Designing an antibody Fv against a BolA family protein

The target is a BolA family transcriptional regulator from the DPANN group of archaea, and the sequence used here may be just one domain of it. The site spans two helical stretches and neighboring loops and strands, mixing hydrophobic side chains with lysines and glutamates.

Target sequence: MKFTDQIKQKIELALPGAEVNVLDQSSEHQEHNPVGAHIEVQITYSGFAKKSLLEQHQMIYKILQEEMKEQIHALKIKSKIE

Starting antibody: VH: QVQLQESGAEVMKPGASVKISCKATGYNFTFGPMEWMKQRPGGGLEYIGEILILFDDTYYNEKFKGKATFTADTSSNTAYMQLSSLTSEDSAVYYCARRLPKGEYWGQGTTLTVSS VL: DIELTQSPATLSVTPGDSVSLSCRASQSVSNYLHWYQQKSHEPPRLLIKYASTLQSGIPSRFSGSGSGTDFTLSINSVETEDFGMYFCGQHRKLPITFGGGTKLEIK

This is the structural model for those sequences.
């Protein structure tokens, strides 16, 4: 089971109705052998309505807080309402 | 071993309020939302809304705004739904439910009867 | 709200028959469409998630297909324990919505 698939599943379960794509961009940062992944999360979720962009991103960070400890080196989020 | 256990059946008079509980065991209570559904006799399922316990945030289906209120108690791993200003249209079976990586789990249902 | 229309409302069949149940969405739900079985006096039971993925513990005679707006639940060789109600539900967009159901009954 790929790490990106695990991240996608975790977000979808935490935010029912979210459409989630997860990209591993670690190969584009080859300065070092990997110390954690470079992850982009693309999410469309109607439950973001009336939330600021900061609030939307904070929700994703909170969902992934354990992964951010060691497994994710950098997290980029692209969030949309619809 | 995941289990959602709802409170027992209720018989209420019009105008009253009722609070239905849903106790969760066997998983991390704050992971994912607790969803609430209504099913009238012979009718389909209606989504009332959900509480995103991790964020202390709620979403209500427009049809149920002002009718339903969700809360959760993380110390007892229990979610609650309060229904206010009861009418005969509120007579139904009410379910709590949630989806986890291993599967989807539903409470056993709470039958509410509102009669004068 | 995304409306889910199920057809037929009732299917009367003999054990051993194969059947297909339809669910149509008023707008695309991609593959965020799930199928449920409900027997009398029981909560719904998840059969198929994400249009076509069989839930663990569900017999392989159940299968799902479709994406976007048109979805099908198929039961190959109906068994006596399969009689009951079947609902589709979409989780693509809030509010979550369900179809009106198809009753599978013995002929």
């Amino acid at each position: 089971m790929k790490f990106t698939d695990q991240i996608k599943q975790k977000i979808e379960l935490a935010l029912p109705g979210a459409e989630v794509n997860v990209l591993d961009q670690s190969s584009e940062h080859q300065e070092h052998n990997p110390v954690g992944a470079h992850i982009e999360v693309q999410i469309t979720y109607s439950g973001f309505a009336k939330k600021s962009l900061l609030e939307q991103h904070q929700m994703i960070y909170k969902i992934l807080q354990e992964e951010m400890k060691e497994q994710i080196h950098a997290l980029k989020i692209k969030s949309k309402i619809e | 071993q995941v289990q959602l256990q709802e409170s027992g059946a209720e018989v209420m008079k019009p105008g009253a309020s009722v609070k239905i509980s849903c106790k969760a065991t066997g998983y991390n209570f704050t992971f994912g939302p607790m969803e609430w559904m209504k099913q009238r006799p012979g009718g389909g399922l209606e989504y009332i809304g959900e509480i995103l316990i991790l964020f202390d945030d709620t979403y209500y289906n427009e049809k149920f705004k002002g009718k339903a209120t969700f809360t959760a108690d993380t110390s007892s791993n229990t979610a609650y739904m309060q229904l206010s200003s009861l009418t005969s249209e509120d007579s139904a079976v009410y379910y709590c439910a949630r989806r986890l990586p291993k599967g989807e789990y539903w409470g056993q249902g709470t039958t509410l009867t509102v009669s004068s | 709200d995304i409306e889910l229309t199920q057809s037929p409302a009732t299917l009367s069949v003999t054990p051993g028959d194969s059947v297909s149940l339809s669910c149509r969405a008023s707008q695309s739900v991609s593959n965020y469409l799930h199928w449920y079985q409900q027997k009398s006096h029981e909560p719904p039971r998840l059969l198929i998630k994400y249009a076509s993925t069989l839930q663990s513990g569900i017999p392989s005679r159940f299968s799902g297909s479709g994406s976007g707006t048109d979805f099908t639940l198929s039961i190959n060789s109906v068994e006596t324990e399969d009689f009951g109600m079947y609902f589709c539900g979409q989780h693509r967009k809030l509010p979550i919505t369900f179809g009106g159901g198809t009753k599978l009954e013995i002929k």

The prefixes H: and L: mark the antibody's heavy and light chains, and residues without a prefix belong to the target. Numbering is sequential along each chain and follows no antibody scheme. All structures and binding changes described here come from computer prediction, not laboratory measurement.

At the start, H:Phe31 and H:Pro33 in CDR-H1 cover Lys10, Leu13, Ala14 and Pro16, while H:Phe55 in CDR-H2 lies against Met59, Lys62 and Ile63. The light chain reaches Glu12, Gly17, Glu19 and Tyr45. Each trial modifies the working design, meaning the best so far, and is compared with it.

Q: What does H:Gly32→Tyr + H:Phe55→Tyr do in trial 1?

A: Predicted affinity falls sharply, and the starting antibody remains the working design. H:Gly32 sits at the edge of Leu13 and Ala14, where a ring may not fit, and tyrosine at H:55 adds a hydroxyl to a largely nonpolar contact. Either could be costly, but the variant cannot be placed reliably on the target.

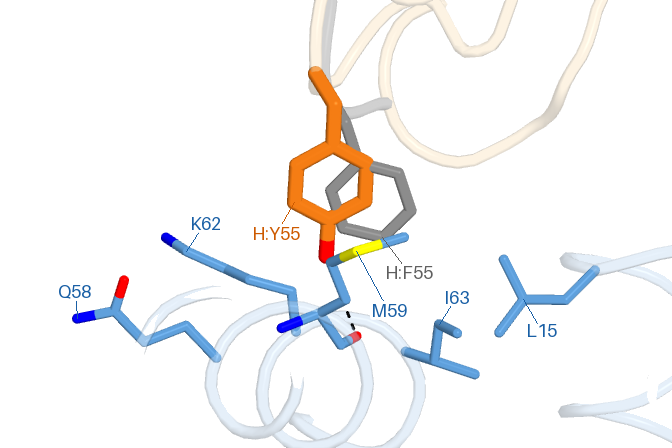
H:Phe55→Tyr, old side chain gray and new orange, with target Leu15, Gln58, Met59, Lys62 and Ile63 in blue. Only one of the repeated predictions is pictured each time, with dashes for its possible hydrogen bonds; the text goes by what most predictions agree on, which may be fewer bonds.

Q: How does H:Asp57→Met + L:Tyr32→Lys fare in trial 2?

A: It is predicted to bind much better and becomes the working design. In CDR-H2, the aspartate's salt bridge to Lys51 gives way to methionine lying against Gly47, Lys51 and Met59. In CDR-L1, the tyrosine hydrogen-bonds to Glu12 and touches Glu19, whereas lysine forms a salt bridge with Glu12, despite the nearby positive charge of Lys8. H:Phe55 also gains Leu15, though L:His91 loses a backbone hydrogen bond to Gly17. Broader nonpolar contact and charge pairing may both help, and their shares cannot be separated.

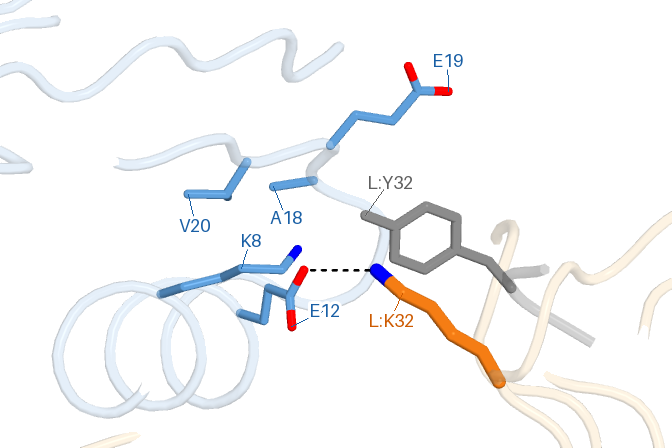
L:Tyr32→Lys with target Lys8, Glu12 and Glu19.

Q: What follows from H:Leu52→Gly + L:Leu94→Ile in trial 3?

A: The pair comes out far behind in the prediction and is dropped. H:Leu52 only grazes Ala14, Leu15 and Tyr45, while L:Leu94 in CDR-L3 rests on Pro16. Glycine may loosen CDR-H2, and isoleucine's branching near the backbone may fit poorly, but there is no dependable model of the new contacts.

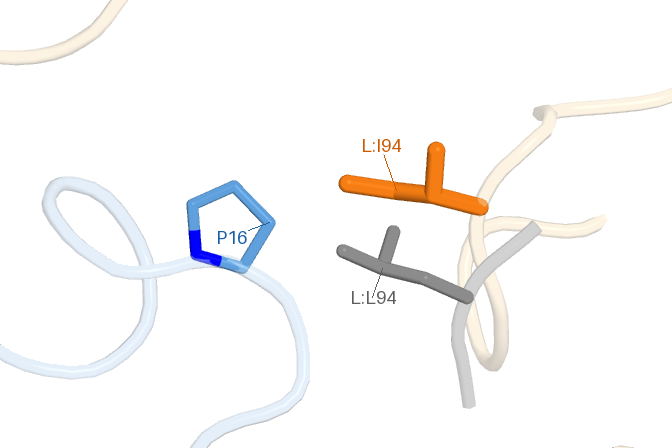
L:Leu94→Ile beside target Pro16.

Q: Trial 4 makes H:Gly32→Lys + H:Met57→Asp. What happens?

A: The substitutions are predicted to impair binding severely, leaving the binding geometry uncertain. Restoring aspartate removes the methionine that meets Gly47, Lys51 and Met59. Lysine at H:32 would also bring bulk and charge next to Leu13 and Ala14, so either change may be responsible.

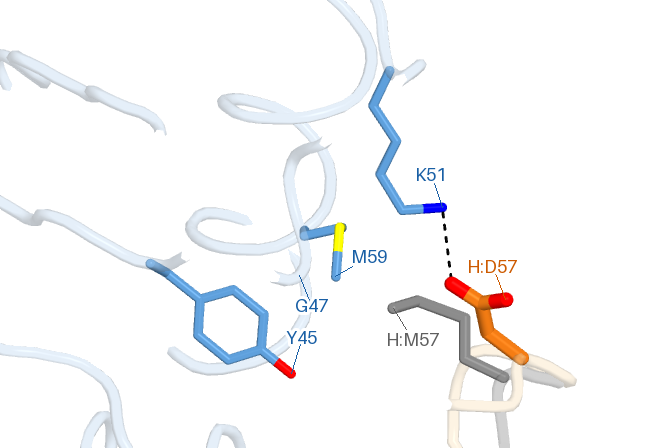
H:Met57→Asp with target Tyr45, Gly47, Lys51 and Met59.

Q: What is the effect of H:Pro33→Ile + H:Glu35→Leu in trial 5?

A: This variant is predicted to bind much worse. The proline touches Ala14 and Pro16, but isoleucine keeps only Pro16. The glutamate's faint contact with Pro16 disappears with leucine, and H:Glu50 loses Pro16 too. Although H:Phe31 gains Ile63, the fit around the target's proline appears to suffer.

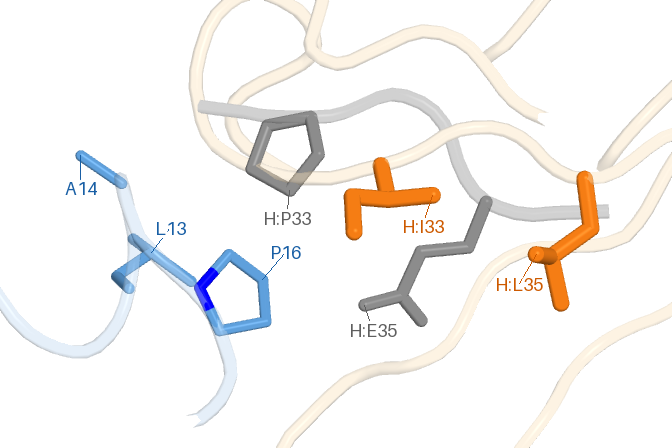
H:Pro33→Ile + H:Glu35→Leu with target Leu13, Ala14 and Pro16.

Q: How does L:Leu94→Tyr compare in trial 6?

A: Predicted affinity falls, so leucine stays. Tyrosine exchanges nonpolar contact with Pro16 for a hydrogen bond to its backbone, while H:Phe31 loses Ala14 and H:Glu50 loses Pro16. The new bond apparently does not repay the lost packing.

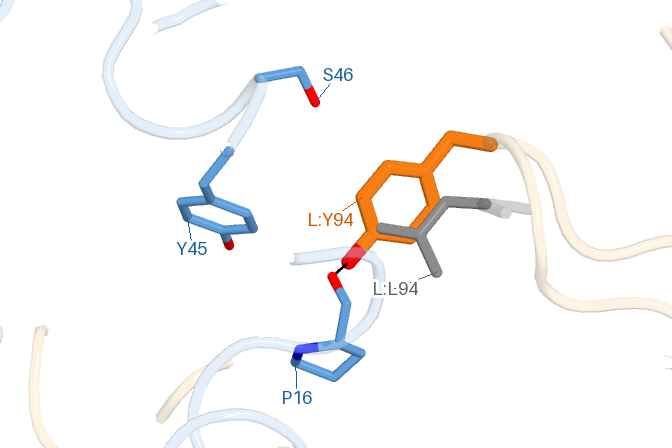
L:Leu94→Tyr with target Pro16, Tyr45 and Ser46.

Q: What comes of H:Phe31→Lys + H:Pro33→Ile in trial 7?

A: Predicted affinity drops steeply, and no trustworthy arrangement of the complex emerges. The original residues together cover Lys10, Ala14 and Pro16. A lysine might be repelled by Lys10, and losing proline might relax a useful bend in CDR-H1.

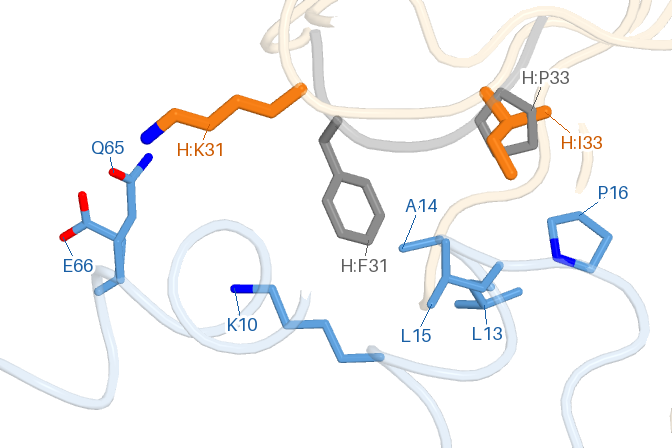
H:Phe31→Lys + H:Pro33→Ile laid onto the earlier design's pose, with target Lys10, Leu13, Ala14 and Pro16.

Q: Where does H:Pro33→Ala + H:Phe55→Leu land in trial 8?

A: It comes out far behind in the prediction. Both side chains shrink, one beside Ala14 and Pro16 and the other against Leu15, Met59, Lys62 and Ile63. Reduced hydrophobic coverage is a plausible cause, though the variant's position is too uncertain to confirm it.

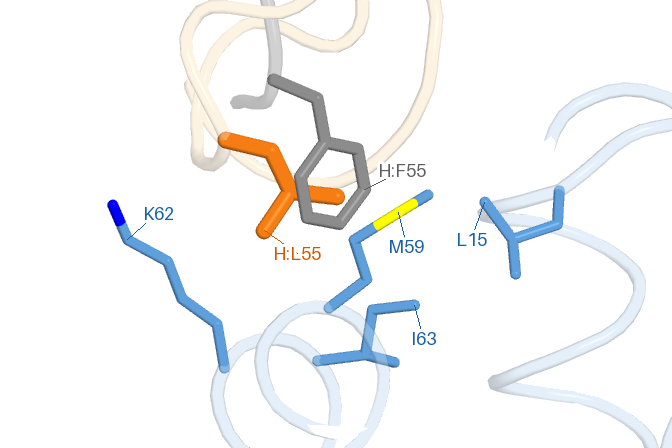
H:Phe55→Leu with target Leu15, Met59, Lys62 and Ile63.

Q: Trial 9 makes H:Arg99→Met + H:Leu100→His. What is the result?

A: The pair is predicted to impair binding and is set aside. Both original CDR-H3 residues skim Leu13. Histidine still does, while methionine brushes Pro16, so neither gains a firm hold. H:Leu54 picks up Ile63, but H:Pro33 loses Ala14, H:Glu50 loses Pro16 and H:Phe55 loses Leu15, suggesting an indirect cost.

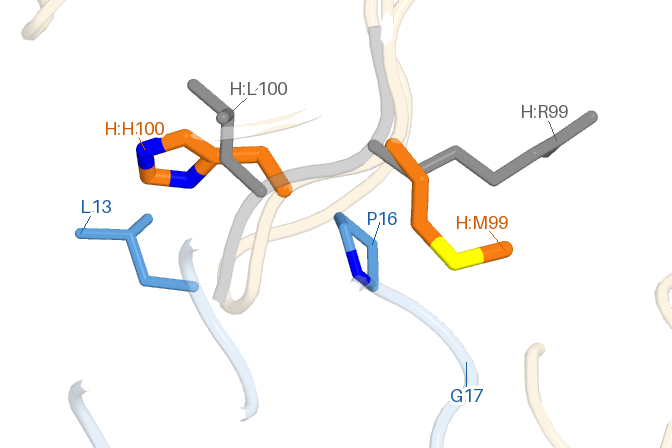
H:Arg99→Met + H:Leu100→His with target Leu13, Pro16 and Gly17, the old binder laid onto the new pose.

Q: What does H:Leu54→Ser + H:Met57→Leu do in trial 10?

A: Predicted affinity is about unchanged, and the working design stays as it is. Serine maintains the contact that H:Leu54 makes with Lys62. Leucine at H:57 keeps Lys51 but not Gly47 or Met59, which suggests that some of methionine's reach is dispensable.

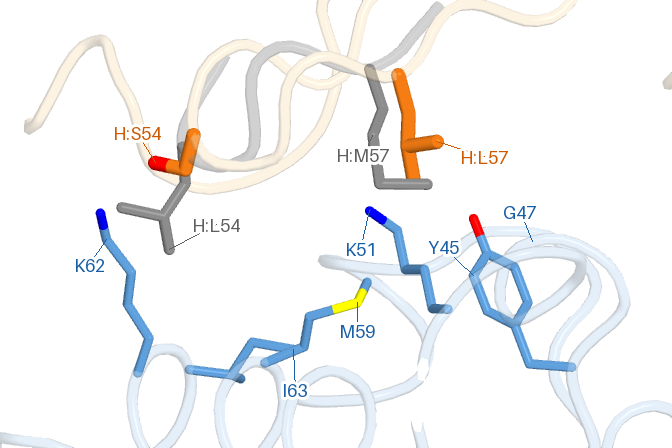
H:Leu54→Ser + H:Met57→Leu with target Gly47, Lys51, Met59 and Lys62.

Q: How does H:Leu100→Phe fare in trial 11?

A: Predicted affinity rises sharply, and the substitution joins the working design. Where leucine only skims Leu13, the larger ring sits firmly against it. The antibody shifts on the target: H:Arg98 now hydrogen-bonds to the Leu13 backbone, H:Arg99 meets Pro16 and H:Leu54 reaches Ile63. In exchange, H:Pro33 loses Ala14, H:Glu50 loses Pro16 and H:Met57 loses Gly47. The gain belongs to this single substitution, probably through both better coverage of a hydrophobic side chain and the altered seating.

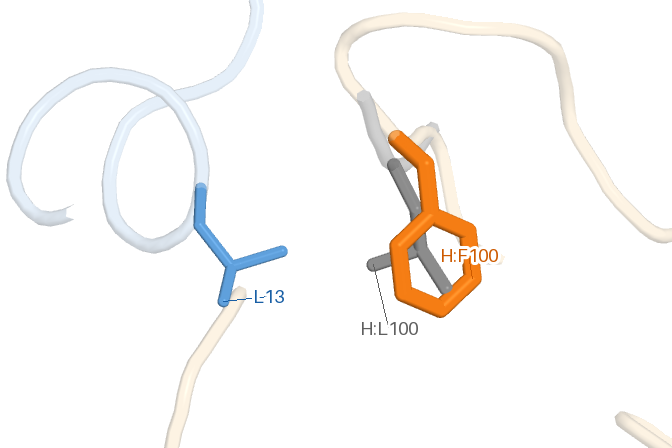
H:Leu100→Phe with target Leu13, the old binder laid onto the new pose.

Q: What follows from H:Pro33→Met + L:Tyr50→Leu in trial 12?

A: The variant is predicted to bind much worse. Methionine touches Pro16 as proline does, and leucine in CDR-L2 loses only the tyrosine's marginal contact with Gly17. These contacts do not explain so large a drop, though proline's restraint on the backbone may matter.

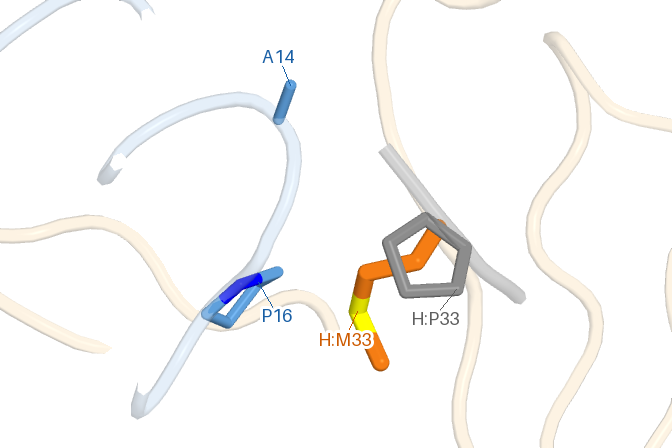
H:Pro33→Met with target Ala14 and Pro16.

Q: What is the effect of H:Leu54→Gly in trial 13?

A: It comes out behind in the prediction. Leucine lies against Lys62 and Ile63, whereas glycine hardly reaches Lys62. H:Phe55 loses Leu15, and new contacts from H:Tyr59 to Lys50 and L:Leu94 to Ala49 do not appear to compensate. Since serine is tolerated in trial 10, albeit in a different background, the trouble may be glycine's flexibility or its lack of any side chain.

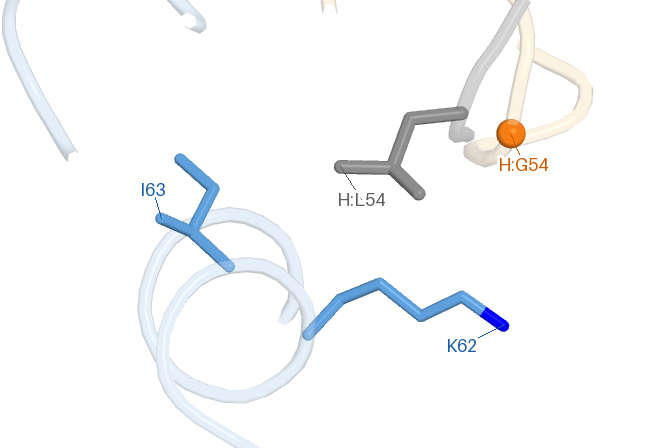
H:Leu54→Gly with target Lys62 and Ile63.

Q: How does L:Tyr50→Ser compare in trial 14?

A: It comes out about level in the prediction and is not carried forward. The tyrosine's slight touch on Gly17 disappears, and serine makes no lasting contact, while L:Lys32 gains a hydrogen bond to the Gly17 backbone. The ring seems to contribute little.

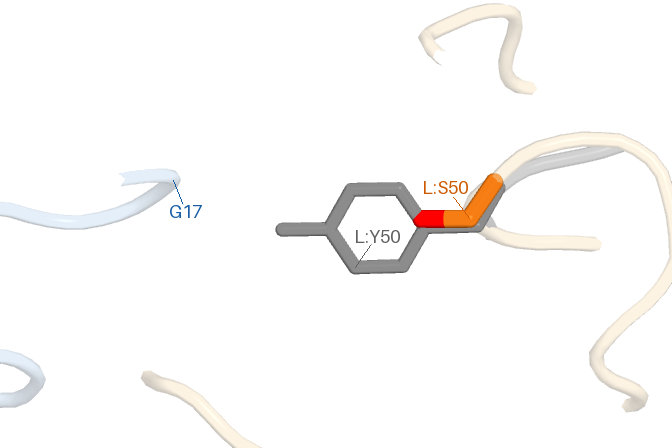
L:Tyr50→Ser beside target Gly17.

Q: Trial 15 makes H:Phe55→Leu + L:Tyr50→Arg. What happens?

A: Predicted affinity falls a long way. Leucine retains Met59 and Lys62 but misses Leu15 and Ile63, and arginine loses the tyrosine's faint contact with Gly17. The tolerance for serine at L:50 points toward H:55 as the cause, although arginine's charge could carry its own cost.

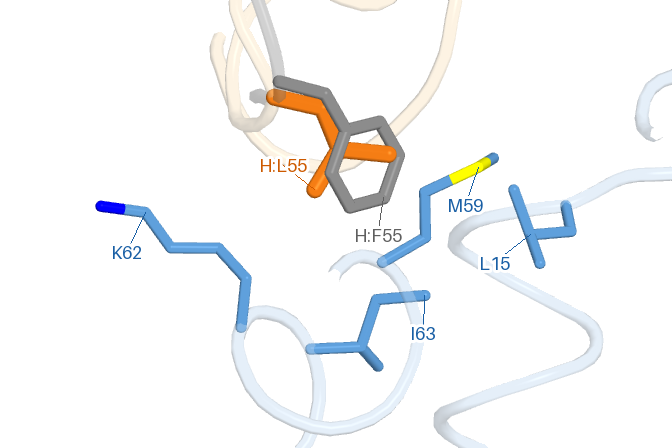
H:Phe55→Leu with target Leu15, Met59, Lys62 and Ile63.

Q: What comes of H:Phe55→Asp in trial 16?

A: It is predicted to impair binding greatly, with no reliable placement on the target. A short, charged side chain replaces the ring that spans Leu15, Met59, Lys62 and Ile63. Burying a carboxylate is costly, and this patch appears to need nonpolar coverage even with a lysine close by.

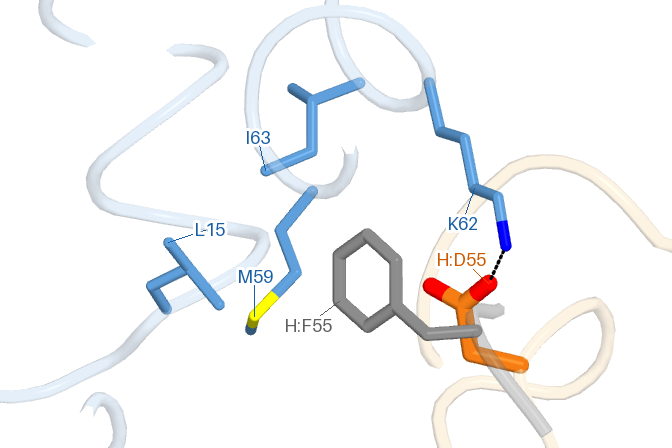
H:Phe55→Asp with target Leu15, Met59, Lys62 and Ile63.

Q: Where does H:Phe31→Trp + H:Leu52→Val land in trial 17?

A: It is predicted to bind much worse and is not kept. Phenylalanine covers Lys10, Leu13 and Ala14, but tryptophan holds only Lys10. Valine brushes Ala14, Pro16 and Tyr45, where leucine brushes just Tyr45. The antibody shifts, H:Met57 trades Lys51 for Tyr45, H:Leu54 loses Ile63, and the hydrogen bond from H:Arg98 to Leu13 breaks. Either substitution could be unseating the interface.

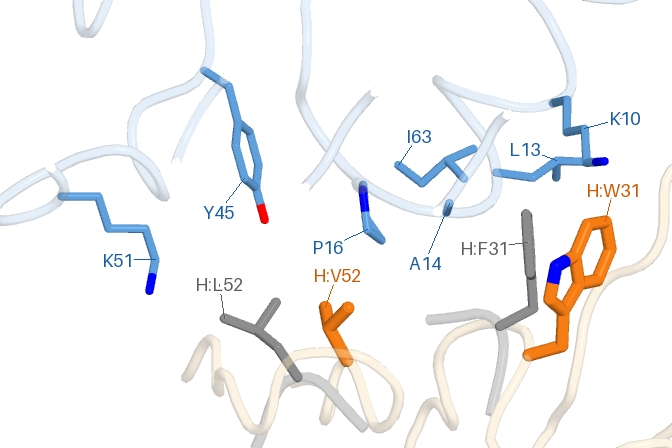
H:Phe31→Trp + H:Leu52→Val with target Lys10, Leu13, Ala14, Pro16 and Tyr45.

The best design overall carries H:Asp57→Met + H:Leu100→Phe + L:Tyr32→Lys. It is predicted to bind much better than the start, and its interface is modelled with confidence.

Final antibody: VH: QVQLQESGAEVMKPGASVKISCKATGYNFTFGPMEWMKQRPGGGLEYIGEILILFDMTYYNEKFKGKATFTADTSSNTAYMQLSSLTSEDSAVYYCARRFPKGEYWGQGTTLTVSS VL: DIELTQSPATLSVTPGDSVSLSCRASQSVSNKLHWYQQKSHEPPRLLIKYASTLQSGIPSRFSGSGSGTDFTLSINSVETEDFGMYFCGQHRKLPITFGGGTKLEIK

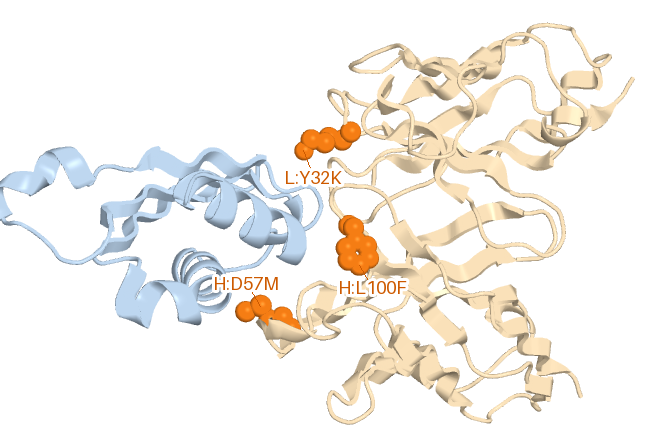
The final complex, with the target pale blue, the antibody pale orange and the side chains that differ from the start as orange spheres.

The predictions favor hydrophobic coverage of two neighboring patches. Along Lys10 to Pro16, they favor phenylalanine at H:100 against Leu13, supported by H:Phe31, H:Pro33, H:Arg99, H:Pro101 and the hydrogen bond from H:Arg98 to the target backbone. Across Leu15, Met59, Lys62 and Ile63, they favor phenylalanine at H:55, flanked by a residue larger than glycine at H:54 and a nonpolar one, methionine or perhaps leucine, at H:57. Positive light-chain residues appear to suit the nearby glutamates: in the final model, L:Lys32 pairs with Glu19 rather than Glu12, and L:Arg92 pairs with Glu82.

The predictions disfavor aspartate at H:55, glycine at H:54 and tyrosine at L:94, each tested alone. Every variant that alters H:Phe31, H:Gly32, H:Pro33 or H:Leu52 also comes out far behind in the prediction, though always with a second substitution, so keeping those residues is the cautious choice.